Reshaping an antibody interface against Migration and invasion enhancer 1

A surface that mixes charged side chains, exposed backbone and hydrophobic patches asks a binder to replace lost water with suitable polar partners while still fitting closely. This site on Migration and invasion enhancer 1 posed that problem for an antibody Fv. All structures and outcomes here were computed, not measured.

Target sequence: MTKVDVEYCGVCNYKRKCQELAQTVKSLCPDIDVHCHQGRRGSFEVTINDTLVHSKLQSMAFPDFQDVAQTVKDVDDGKKSPTSVSQQPITDCNLM

Starting design: VH: EVQLVESGGGLVKPGGSLRLSCAASGFTFRNYDMSWVRQTPEKRLEWVATILRVFGEKYFPDSVQGRFTISRDNAKNSLYLQMNSLRAEDTAVYYCARLPPEDTDEDESSWGQGTTVTVSS VL: DIVMTQTPLSLSVTPGQPASISCKSSQSLQRSSGKNQLNWYLQKPGQSPQLLIYLASNRASGVPDRFSGSGSGTDFTLKISRVEAEDVGVYYCLQDIESPLTFGGGTKVEIK

Numbering is sequential along each chain. Antibody residues are marked heavy or light, and unmarked residues belong to the target.

At the start, R41, in a target loop, formed salt bridges with heavy D33 and light D96. CDR-L3 lay against G10 and V11, CDR-L1 met H37 and G39, and CDR-H2 reached K56 and M60. Each step was made on the working design, the best found up to that point, and judged against it.

Step 1 introduced heavy F55W and heavy Y59F in CDR-H2, and predicted binding was enhanced. The tryptophan kept the contact with M60 and added a hydrogen bond to the L57 backbone, which a phenylalanine side chain cannot make. Heavy F59, lacking the hydroxyl, stayed on C12 and exchanged V11 for Y14. Either could have helped, and both were carried forward.

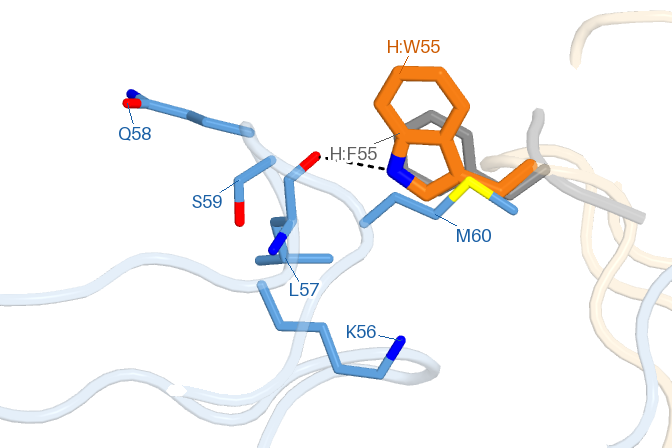
Heavy F55W beside target L57 and M60, with the old side chain gray, the new one orange and target residues blue. Throughout, dashed lines are the polar contacts of just the one model drawn; the text counts only contacts that most of the models share.

Step 2 paired heavy D33E in CDR-H1 with light E98W in CDR-L3. Binding afterward was predicted to be greatly reduced. The original acids had formed salt bridges with R41 and K15, respectively. The variant could not be placed reliably, so lengthening one acid and removing the other both remained possible causes. Neither was kept.

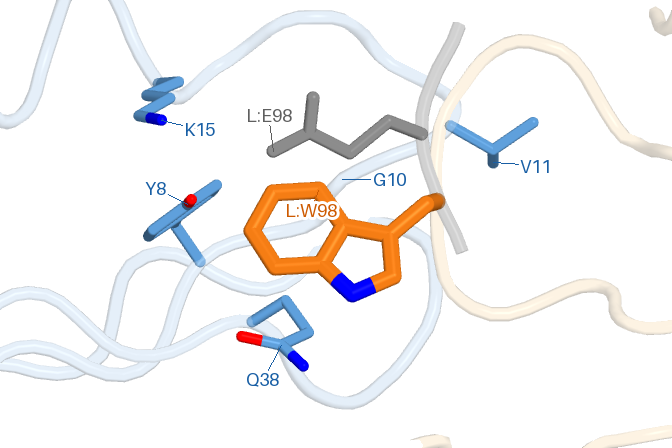
Light E98W near target Y8, K15 and Q38.

Step 3 made light Q30K and light R31L in CDR-L1. Calculations indicated that the pair was roughly neutral toward complex formation. Light position 30 had no lasting contact before or after, while the leucine traded packing and a hydrogen bond at G39 for contact with Q38. This edge seemed tolerant, but the working design stayed unchanged.

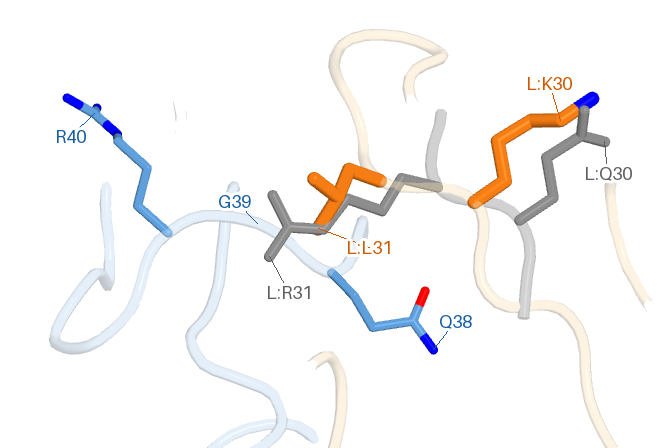
Light Q30K and light R31L with target Q38, G39 and R40.

Step 4 tried heavy D33R alone, and predicted affinity stood far below that of the working design. No dependable bound structure emerged. Replacing an acidic partner of R41 with another positive charge probably turned attraction into repulsion, and the aspartate was retained.

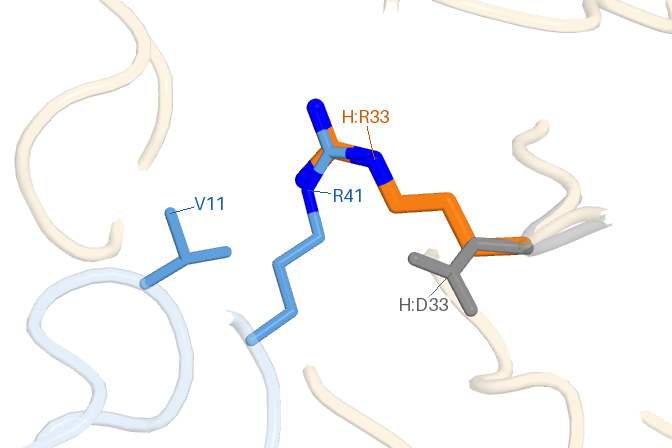
Heavy D33R laid onto the earlier pose, near target V11 and R41.

With light E98P and light S99Y in step 5, the modelled antibody appeared to bind much less tightly. Light E98 had paired with K15, and light S99 had hydrogen bonded to the backbones of G10 and V11. The new arrangement was uncertain, but proline removes the charge and restricts the loop, while tyrosine may have crowded it. Both were dropped.

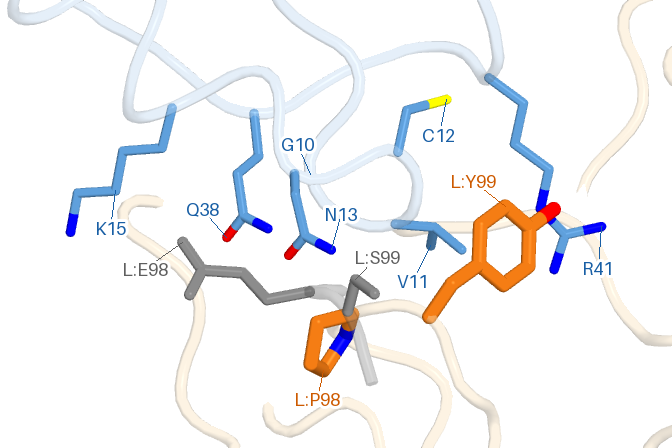
Light E98P and light S99Y near target G10, V11 and K15.

Step 6 combined the reversion heavy W55F with light S99G, giving a variant predicted to associate more readily than the working design. Heavy F55 kept M60 but lost the bond to L57, and light G99 retained only the backbone bond to G10. These losses did not explain the gain, though glycine may have eased a tight fit. Both replacements were adopted.

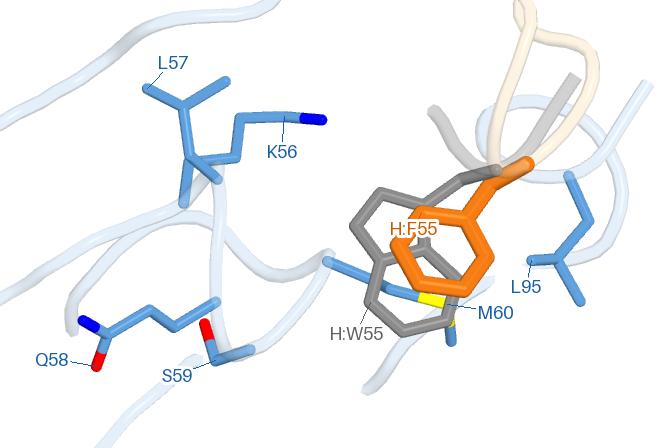
Heavy W55F beside target L57, M60 and L95.

Following heavy P100E in CDR-H3 and light G99L in step 7, predicted binding fell sharply. Both original residues had bonded through their backbones, to R41 and G10 respectively, and no trustworthy complex was obtained without them. Proline and glycine have distinctive backbone preferences, so either loop may have changed shape. The pair was discarded.

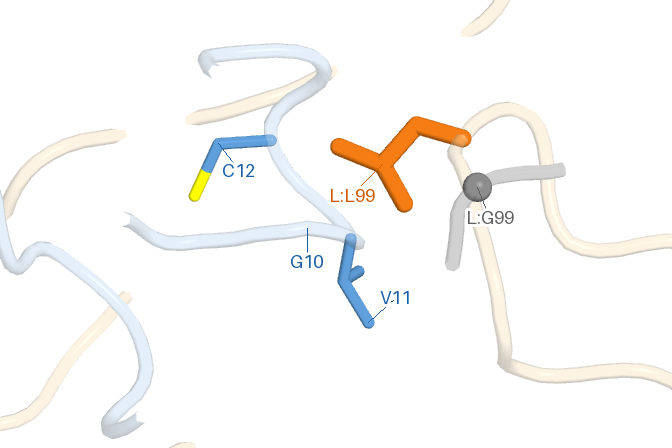
Light G99L near target G10, V11 and C12.

Step 8 made light G99H alone, after which computed binding was greatly reduced. The backbone bond moved from G10 to V11, light I97 lost Q38, and light L101 lost V11. Despite new contacts in other loops, this suggested that a bulky side chain displaced CDR-L3, consistent with the earlier tyrosine and leucine variants. Glycine stayed.

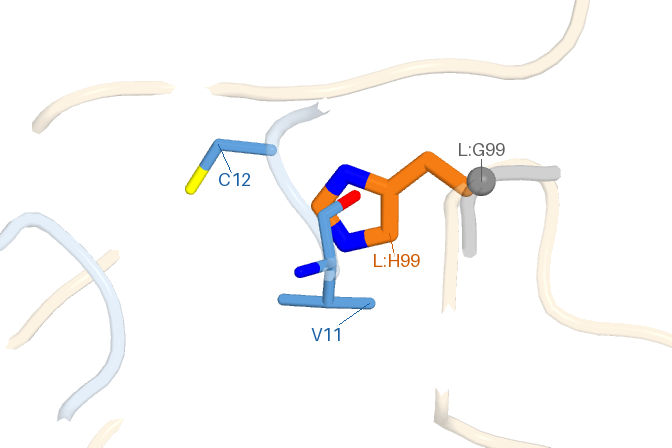
Light G99H near target V11 and C12, with the old binder laid onto the new pose.

Step 9 introduced light S32R in CDR-L1, and calculations indicated that it favored complex formation. Serine had hydrogen bonded to H37 and rested against it. Arginine still lay against H37 but also reached D5, on a target strand, to form a salt bridge. That added reach and complementary charge probably explained the gain, and the replacement was kept.

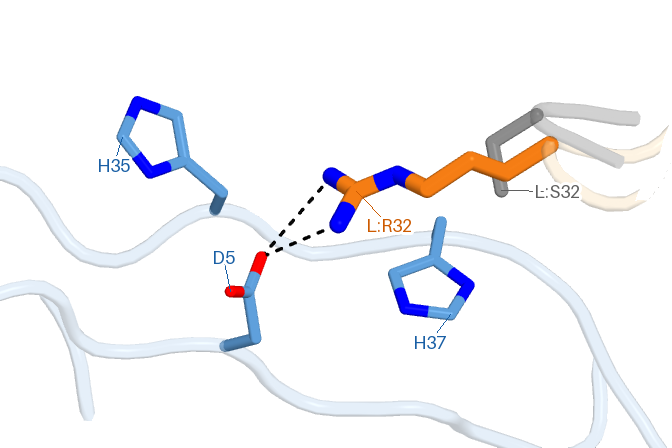
Light S32R with target D5, H35 and H37.

Step 10 combined heavy K58P in CDR-H2 with heavy E102D in CDR-H3. Expected affinity stood below that of the working design. Proline gave up the contact with M96. The shorter acid kept its bond to the R41 backbone but lost its salt bridge and its packing against R40 and R41. Other contacts around R41 also shifted, leaving the cause unresolved, and neither replacement was retained.

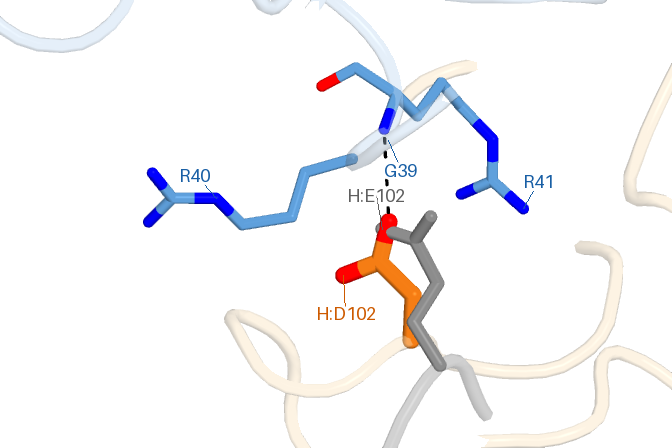
Heavy E102D beside target G39, R40 and R41.

With heavy L52K in CDR-H2, the step 11 model appeared to bind far less tightly. Leucine had only grazed C12, R41 and G42, yet the lysine variant had no reliable placement. A positive charge so near R41 was a plausible cause, showing how a lightly engaged position can still matter. Leucine remained.

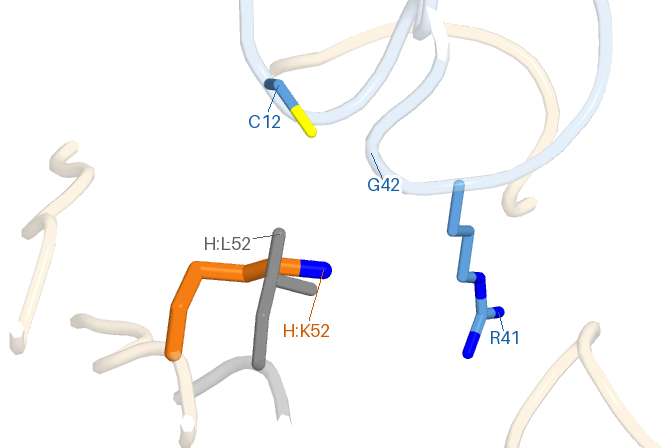
Heavy L52K near target C12, R41 and G42.

Step 12 paired heavy E102D with light I97P in CDR-L3, and the variant was predicted to associate much less readily. This time aspartate preserved the glutamate's contacts. Proline, however, merely brushed G10, V11 and Q38, where isoleucine had packed against Q38, and light E98 switched its hydrogen bond from Q38 to Y8. A disturbed CDR-L3 was plausible, although neither replacement was tested alone. Both were set aside.

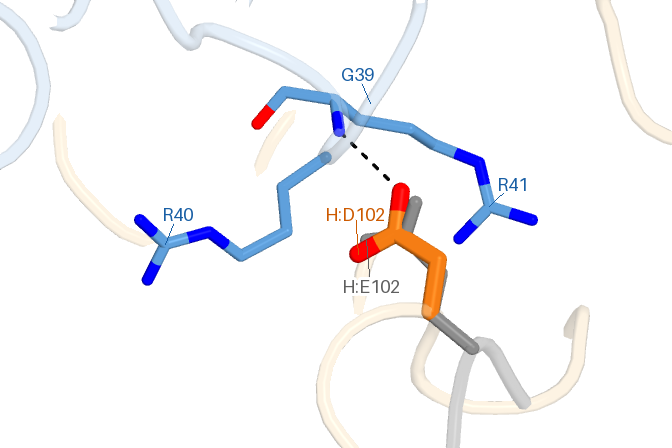
Heavy E102D with the target loop residues G39, R40 and R41.

Following heavy F55W and heavy E57I in step 13, predicted binding was enhanced. Phenylalanine had touched M60 and L95, whereas tryptophan bonded to the K56 and L57 backbones and lay across Q58, S59 and M60. Isoleucine gave up the glutamate's bonds to Y14 and K56 and settled against G42, while heavy V54 gained contact with L57. CDR-H2 seemed to have found a better fit, and the pair was carried forward together.

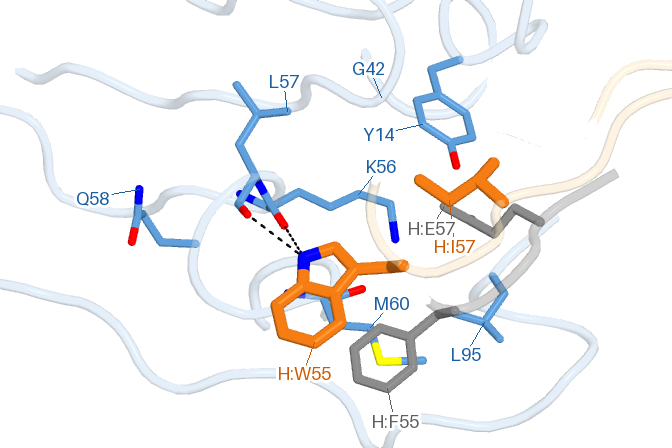
Heavy F55W and heavy E57I near target Y14, G42, K56, L57 and M60.

Step 14 made heavy F59W and light R32I, after which computed binding was reduced. The larger ring kept C12 but lost V11. Isoleucine stayed against H37 but could supply neither the hydrogen bond to it nor the salt bridge to D5. Either loss could have mattered, and the working design was unchanged.

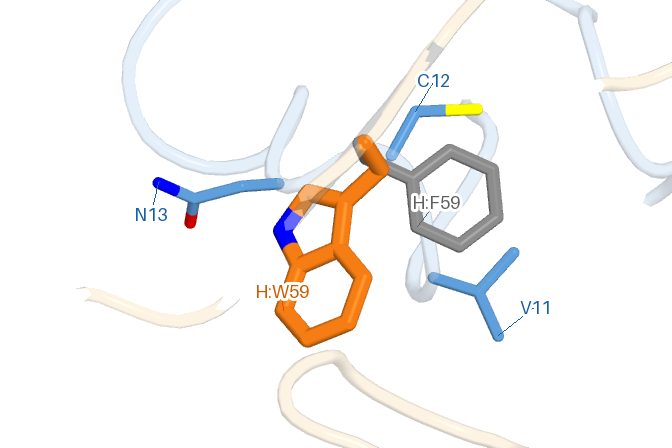
Heavy F59W beside target V11, C12 and N13.

Step 15 tried heavy P100D, which calculations indicated disfavored complex formation. The backbone bond to R41 persisted, and heavy E102 even gained a salt bridge to R41, so the contacts did not explain the decline. Proline may have helped hold CDR-H3 in shape, and it was retained.

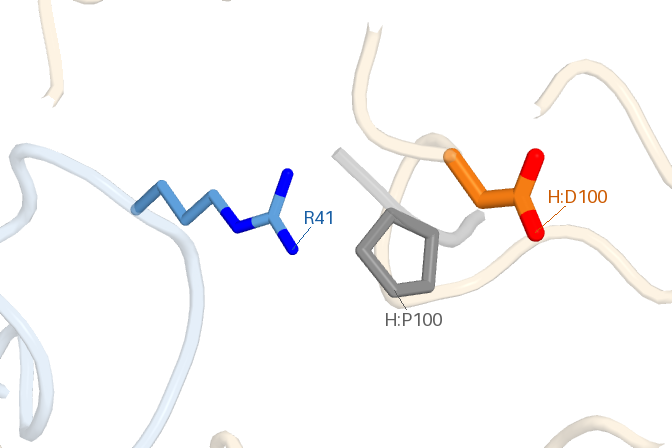
Heavy P100D beside target R41.

Step 16 combined heavy F59R with light I97S, and predicted affinity stood far below that of the working design. Phenylalanine had covered V11 and C12, and isoleucine had rested on Q38. With no credible bound structure, the loss of this nonpolar packing was only a likely explanation. Neither replacement was kept.

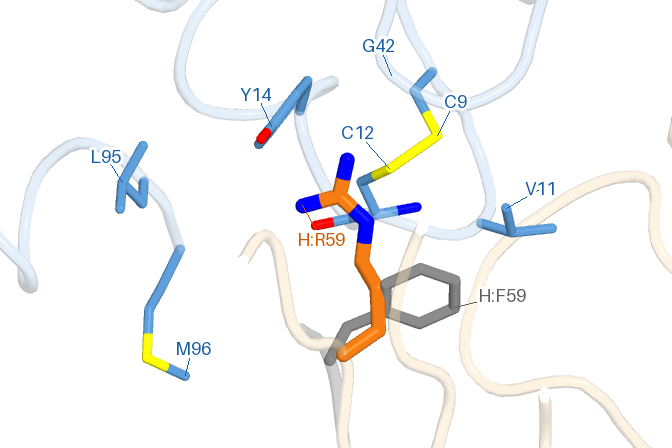
Heavy F59R laid onto the earlier pose, near target V11, C12 and Y14.

The best design was the one from step 13, carrying heavy F55W, heavy E57I, heavy Y59F, light S32R and light S99G. It was predicted to bind far better than the start, and its interface was modelled with confidence.

Final design: VH: EVQLVESGGGLVKPGGSLRLSCAASGFTFRNYDMSWVRQTPEKRLEWVATILRVWGIKFFPDSVQGRFTISRDNAKNSLYLQMNSLRAEDTAVYYCARLPPEDTDEDESSWGQGTTVTVSS VL: DIVMTQTPLSLSVTPGQPASISCKSSQSLQRRSGKNQLNWYLQKPGQSPQLLIYLASNRASGVPDRFSGSGSGTDFTLKISRVEAEDVGVYYCLQDIEGPLTFGGGTKVEIK

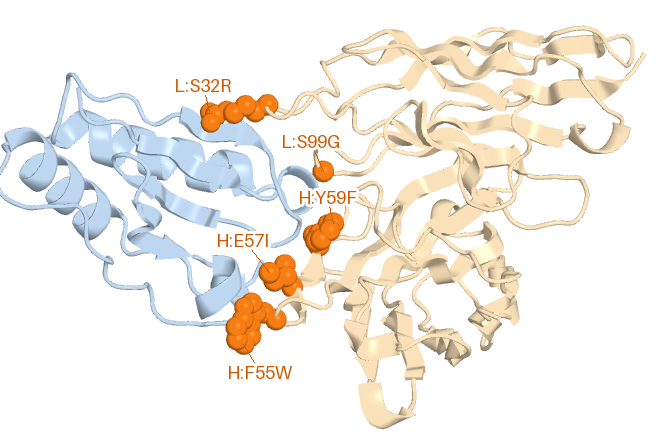
The final complex, with the target pale blue, the binder pale orange and side chains that differ from the start as orange spheres.

Overall, the predictions favored surrounding R41 with acids at heavy 33, heavy 102 and light 96, supported by leucine at heavy 52 and proline at heavy 100. They favored glycine at light 99 against the G10 backbone, isoleucine at light 97 against Q38, and arginine at light 32 reaching D5. In CDR-H2, they preferred tryptophan at heavy 55 together with isoleucine at heavy 57, and phenylalanine at heavy 59 over V11 and C12. They argued against positive charges beside R41, bulky side chains at light 99 and, on the evidence of paired replacements only, new prolines in the contacting loops.